Engineer: The target is a phosphopantetheine-binding protein from Streptomyces.

Target sequence: MTQESATEASLTHQTLEVLLRIHREVLDTEQVRGADNFFDRGGNSLLGIQVTRRIRSEFGVRVPAKAVFAAASLQDLAAVVAAARVEGARP

Starting minibinder: SNDEFEKLEKILAKLLFILFQLKKSVKKYAEKNGENSTETQKMLQIIEQMFKILEKELDIVEEKMKQ

Co-folded model of the target and the binder:
């Protein structure tokens, strides 16, 4: 365990909170939760590209469109984005 | 113009999604037949290179739309 483990969990949680806001804005609905699937909530290919653009703007990381398409839920996508944030933040 | 770049963006987004669906189909075929043949591996490698090309083109279009 340790402070590092708690920091990683906190980073993923913070990433999810931002992703929820991004998806609610991009999909124009408040009915988006962490367990939801992007396509089930009205996503499509162009909206998926817009999500990747927002991720780059918010976090400074590049996540390919196929990661948004492939994620079973926003929770899964948050783990992918958080991992990219850790890799990009290495001192 | 931005109108032309917006059309290109939509086309690229659709192509990326079609390519994603193709990758899923190739993987499903391999699982159903219980094999991961050399031909299947080559197809998946080509699909991954196409993803890289399309993502790069999308980046270019996005940069042009900022100007």

Analyst: All structures and binding outcomes here are computed predictions, not measurements.

Engineer: Is the F51Y design worth pursuing for binding?

Analyst: No, it is predicted to bind worse. Phe51, on the binder's second helix, rests against target Lys66. Tyrosine keeps that contact and hydrogen-bonds to the lysine's backbone, but binder Glu55 loses its hydrogen bond to the backbone of target Ala65. That may be a poor trade, and the starting design remains the current lead.

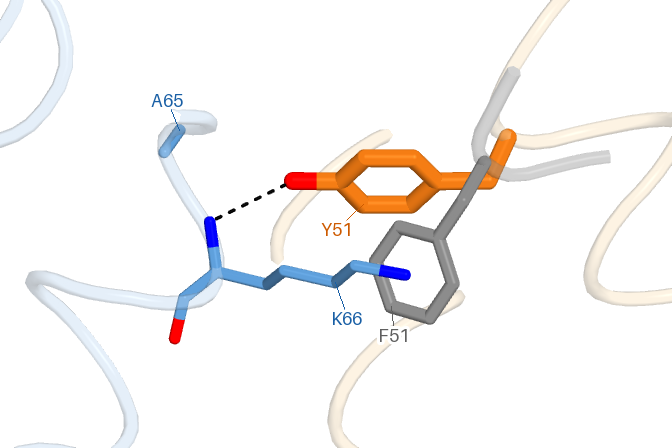
F51Y beside target Ala65 and Lys66, with the old side chain gray, the new one orange and target residues blue. Throughout, dashed lines are the polar contacts of just the one model drawn; some don't hold up in repeat predictions, and the text doesn't count them.

Engineer: Does A13M/K14S favour or disfavour binding?

Analyst: It strongly disfavours predicted binding, and no reliable pose emerges. On the first helix, binder Ala13 nestles against target Ser45, Leu46 and Ile49, while binder Lys14 only grazes Ser45. Methionine may be too large there, though the two effects cannot be separated.

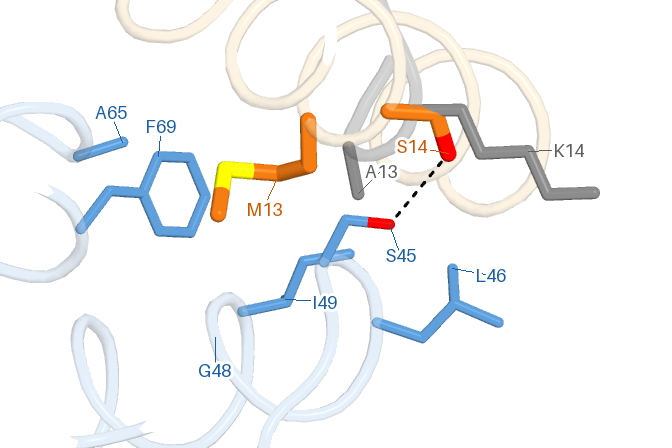
A13M/K14S with target Ser45, Leu46, Ile49 and nearby residues.

Engineer: What would you expect A13M/F17V to do to binding strength?

Analyst: Probably weaken it greatly, again leaving the binder's placement uncertain. Besides possible crowding at position 13, valine removes the first-helix ring that lies against target Phe39, Ser45 and Phe69. Either substitution could be responsible.

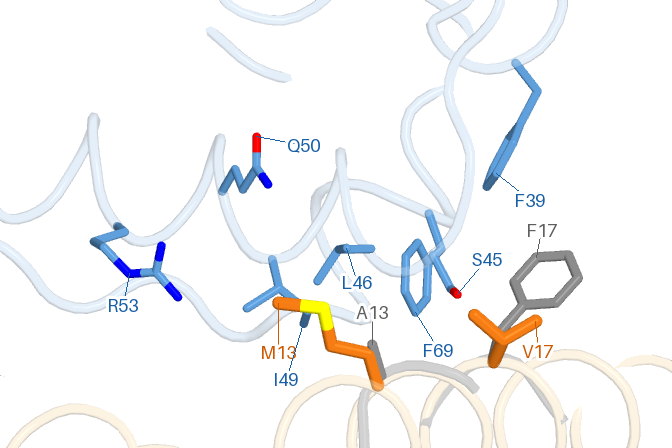
A13M/F17V overlaid on the current lead's pose, near target Phe39, Ser45, Leu46, Ile49 and Phe69.

Engineer: If L16I/E48L were the only difference from the current lead, would binding stay the same?

Analyst: No, it is predicted to fall sharply, with no dependable pose. Binder Leu16, on the first helix, lightly brushes target Ile49, Ala65 and Phe69. Binder Glu48, on the second, forms a salt bridge with target Lys66. Leucine cannot supply that charge, which is a plausible cause, although isoleucine's different branching could also matter.

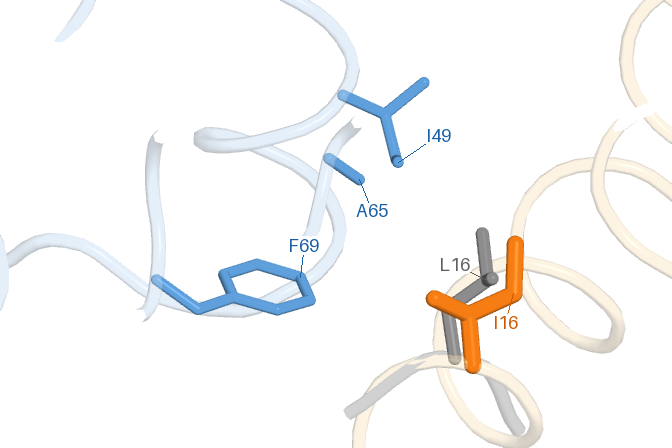
L16I overlaid on the current lead's pose, near target Ile49, Ala65 and Phe69.

Engineer: Relative to the current lead, is E55P a tighter or a looser binder?

Analyst: Much looser in the prediction, which cannot place it confidently. Binder Glu55 sits against target Pro64 and hydrogen-bonds to the Ala65 backbone. Proline lacks that polar side chain and probably distorts the second helix too.

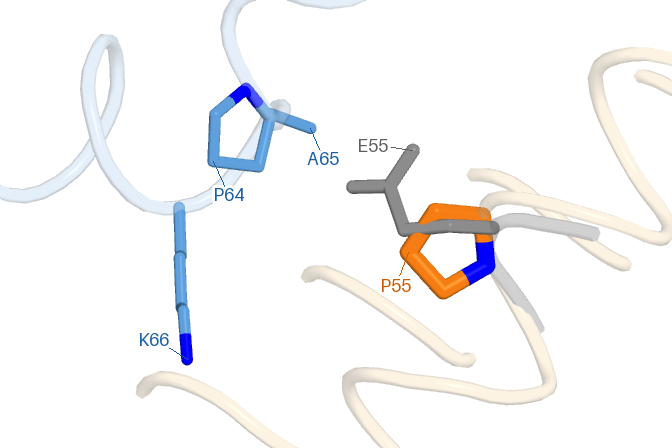
E55P overlaid on the current lead's pose, near target Pro64, Ala65 and Lys66.

Engineer: Is E55Q worth pursuing?

Analyst: Not for binding, which is predicted to be about unchanged. Glutamine keeps both the packing with target Pro64 and the hydrogen bond to Ala65, suggesting that this position needs no negative charge. Elsewhere, among other shifts, binder Glu63 gains a salt bridge to target Arg62 while binder Glu62 loses one to target Arg56. The substitution is not kept.

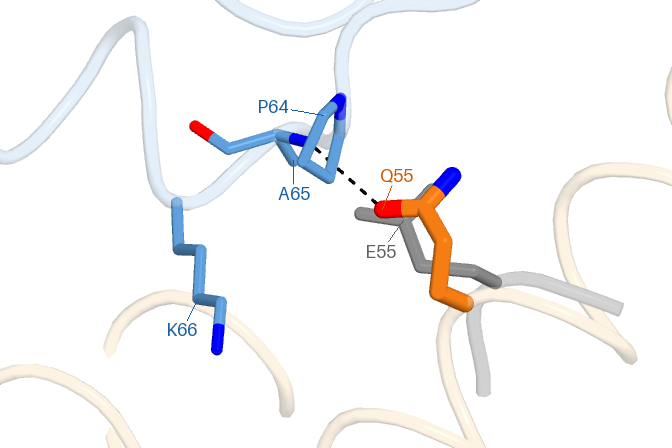
E55Q beside target Pro64, Ala65 and Lys66.

Engineer: Comment on whether F17L/K23R favours binding.

Analyst: It disfavours it in the model. On the first helix, binder Leu17 still meets target Phe39, Ser45 and Phe69, and binder Arg23 still puts a positive charge near target Lys66. The unchanged partners leave the loss unexplained, though leucine may fit the aromatic patch less well than a ring does.

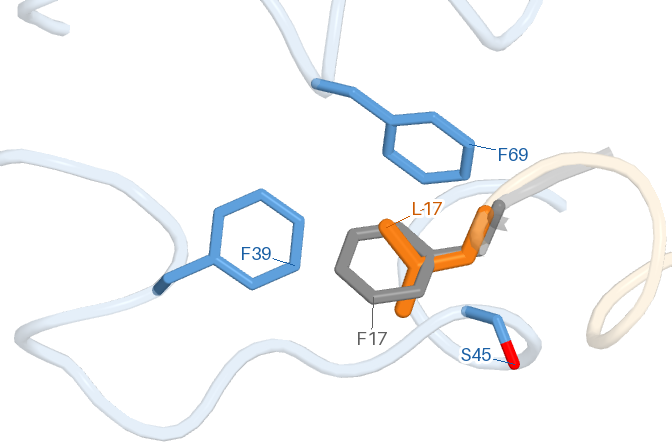
F17L beside target Phe39, Ser45 and Phe69.

Engineer: What should E9D do to binding, if anything?

Analyst: I expect it to weaken binding severely, and the modelled pose is unreliable. Binder Glu9, on the first helix, leans on target Leu46 and forms a salt bridge with Arg53. Aspartate keeps the charge but is one carbon shorter, so lost reach or a less stable helix may be the cause.

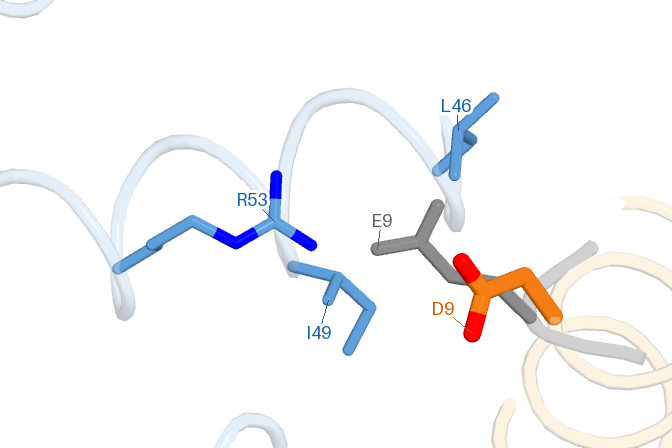
E9D overlaid on the current lead's pose, near target Leu46, Ile49 and Arg53.

Engineer: With only A13L/L58V changed, would binding remain the same?

Analyst: No, computed binding drops steeply, without a convincing pose. Binder Ala13 and Leu58 both touch target Ile49, from different helices. Every design that enlarges position 13 fares badly, which suggests a tight space, but each carries a second substitution. Here the shorter valine may also lose touch with Ile49.

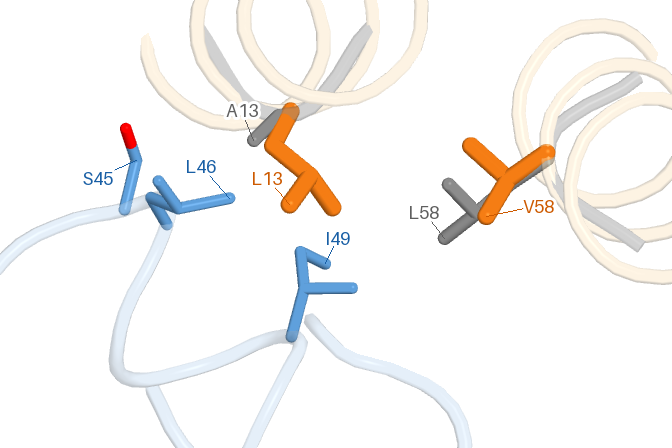
A13L/L58V overlaid on the current lead's pose, near target Ser45, Leu46 and Ile49.

Engineer: Is F20H tighter or looser than the current lead?

Analyst: Far looser, by prediction, with no trustworthy placement. Binder Phe20, on the first helix, covers target Phe69 and Ala70. Histidine is smaller and more polar, and probably suits that hydrophobic surface poorly.

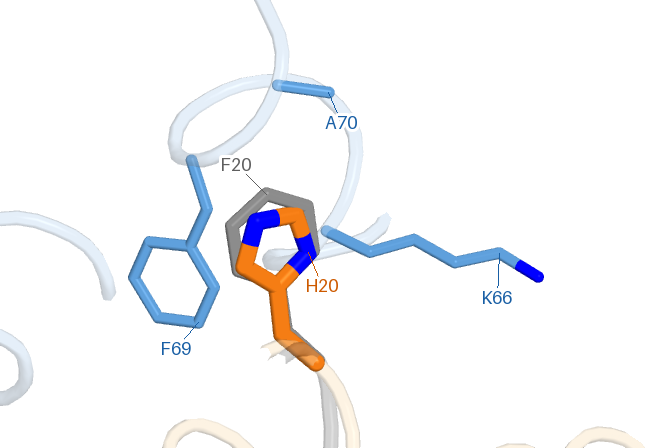
F20H overlaid on the current lead's pose, near target Lys66, Phe69 and Ala70.

Engineer: Is the E62W design worth pursuing for binding?

Analyst: Yes, it is predicted to bind far better. Binder Glu62, on the second helix, lies against target Arg53 and forms salt bridges with Arg53 and Arg56. Tryptophan gives up those bridges and packs against both Ile49 and Arg53. Binder Glu9 also loses its bridge to Arg53 and gains contact with Ile49. Burying nonpolar surface under a broad ring, which can also stack with arginine, seems to outweigh the ion pairs. This design becomes the current lead.

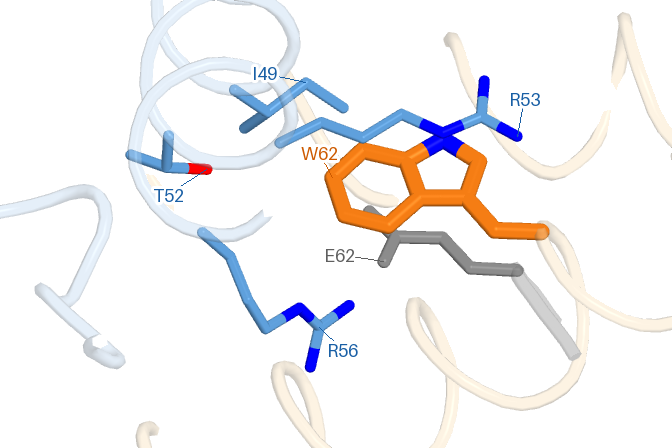
E62W beside target Ile49, Thr52, Arg53 and Arg56.

Engineer: Does adding E48N favour or disfavour binding?

Analyst: It heavily disfavours modelled binding. Binder Glu48 loses its salt bridge to target Lys66, and the shorter, neutral asparagine finds no lasting partner. New contacts from binder Glu55 to target Ala65 and from binder Trp62 to target Thr52 apparently cannot compensate.

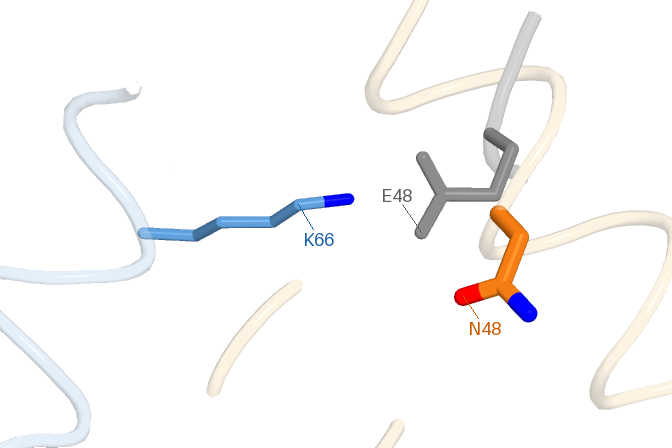
E48N beside target Lys66.

Engineer: What would you expect from K14D/K27E?

Analyst: Stronger binding, according to the prediction. Where binder Lys14 only skims target Ser45, aspartate forms a hydrogen bond with it. Position 27, also on the first helix, has no stable target contact before or after, but binder Lys23 no longer sits close to the like-charged target Lys66. The new bond and reduced repulsion could both help, so neither substitution gets sole credit. Both join E62W in the current lead.

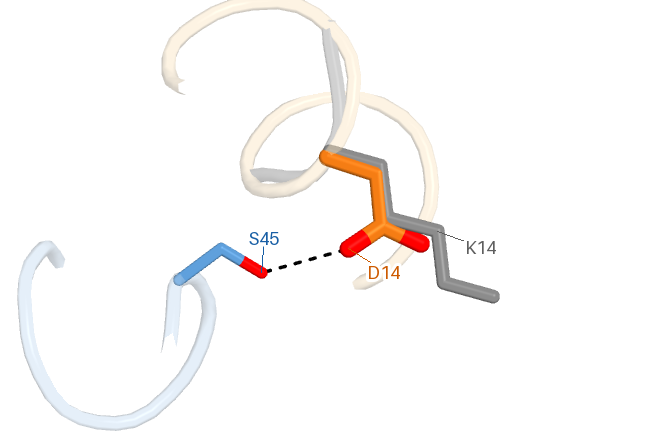
K14D beside target Ser45.

Engineer: If N2R were the only difference from that lead, would binding remain the same?

Analyst: Yes, it is expected to stay about the same. At the start of the binder's first helix, neither asparagine nor arginine holds a contact with the target. The current lead stands.

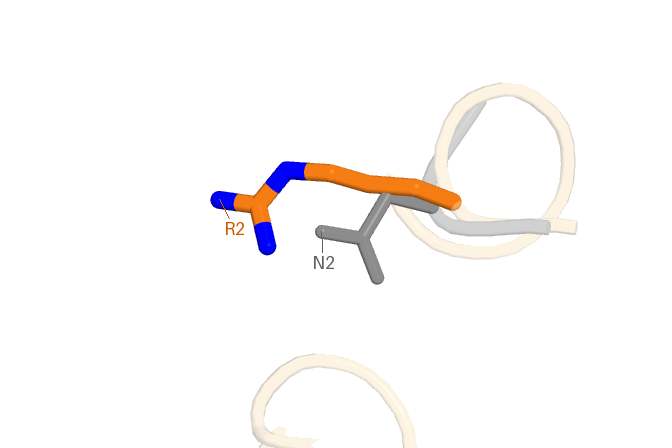
N2R, with no target residue near enough to draw.

Engineer: Is K7R/K23Y a tighter or a looser binder?

Analyst: Neither; predicted affinity roughly matches the current lead. These first-helix positions make no persistent target contact with old or new side chains, and neither substitution is kept.

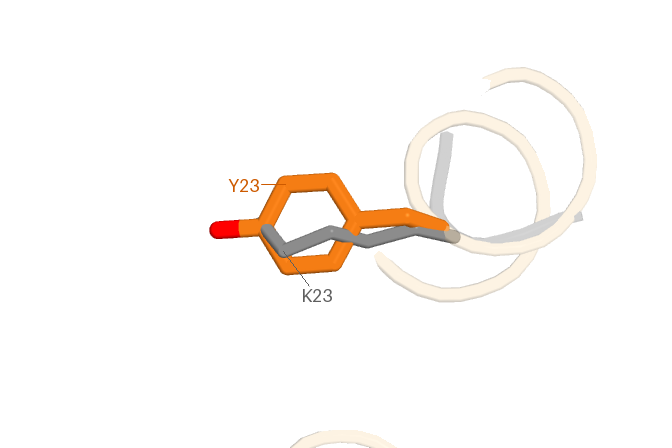
K23Y, with no target residue close enough to show.

Engineer: Is E48L alone worth pursuing?

Analyst: No, it is predicted to bind far worse. Leucine only brushes target Lys66, where glutamate forms a salt bridge. Since both polar and hydrophobic neutral replacements do badly, the charge is probably what matters. This could also account for L16I/E48L, leaving the effect of L16I unknown.

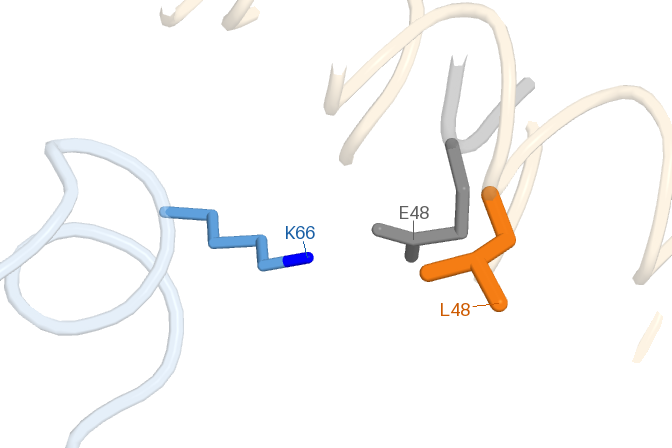
E48L beside target Lys66.

Engineer: Does Q41K favour or disfavour binding?

Analyst: It does neither appreciably in the model. Binder position 41, on the second helix, has no regular target partner as glutamine or lysine, and the current lead is retained.

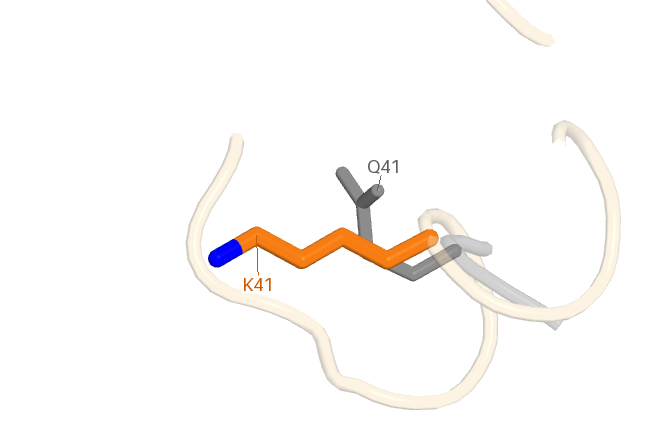
Q41K, with no target residue near enough to draw.

Engineer: What would N36D do to binding strength?

Analyst: Probably nothing; the prediction is about level. Binder Asn36 lies in the loop between the helices, and neither it nor aspartate steadily engages the target. It is not carried forward.

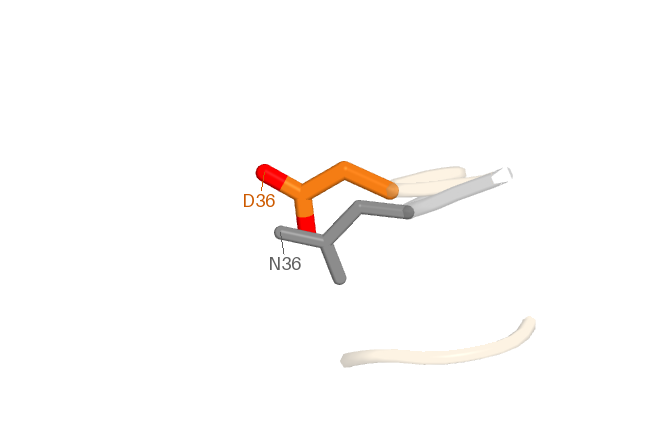
N36D, with no target residue close enough to show.

Engineer: Which design is best overall?

Analyst: K14D/K27E/E62W, which has a confidently modelled interface and is predicted to bind far better than the start.

Final sequence: SNDEFEKLEKILADLLFILFQLKKSVEKYAEKNGENSTETQKMLQIIEQMFKILEKELDIVWEKMKQ

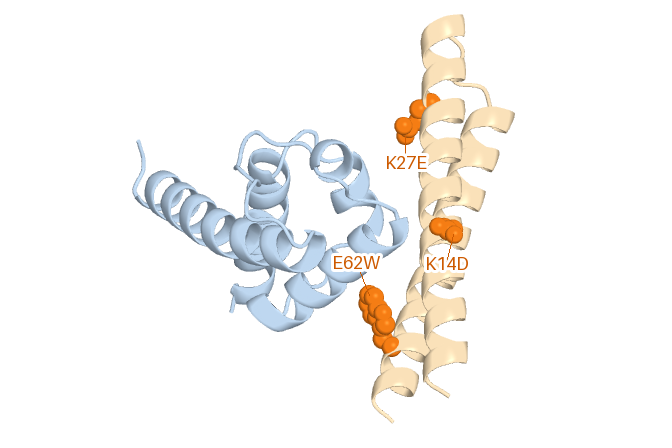
The final complex, with the target pale blue, the binder pale orange and the K14D/K27E/E62W side chains as orange spheres.

Engineer: What does this target want from a binder?

Analyst: The predictions favour a hydrophobic centre. Binder Phe17 and Phe20 cover the patch around target Phe69, while binder Glu9, Ala13, Leu58 and Trp62 surround target Ile49. A large aromatic at position 62 gives the biggest gain, and position 13 probably needs to stay small.

Around that centre, they favour specific polar partners: a negative charge at binder position 48 for target Lys66, with binder Phe51 alongside, and glutamate or glutamine at 55 for the backbone of target Ala65. Binder Asp14 hydrogen-bonds to target Ser45, though its benefit is seen only together with K27E. Binder Asp59 pairs with target Arg56 and Arg62, but is never varied.

They argue against neutralising binder position 48, and against aspartate at 9, histidine at 20, tyrosine at 51 and proline at 55. Less certainly, because the substitutions come in pairs, they also disfavour bulk at 13 and losing the ring at 17.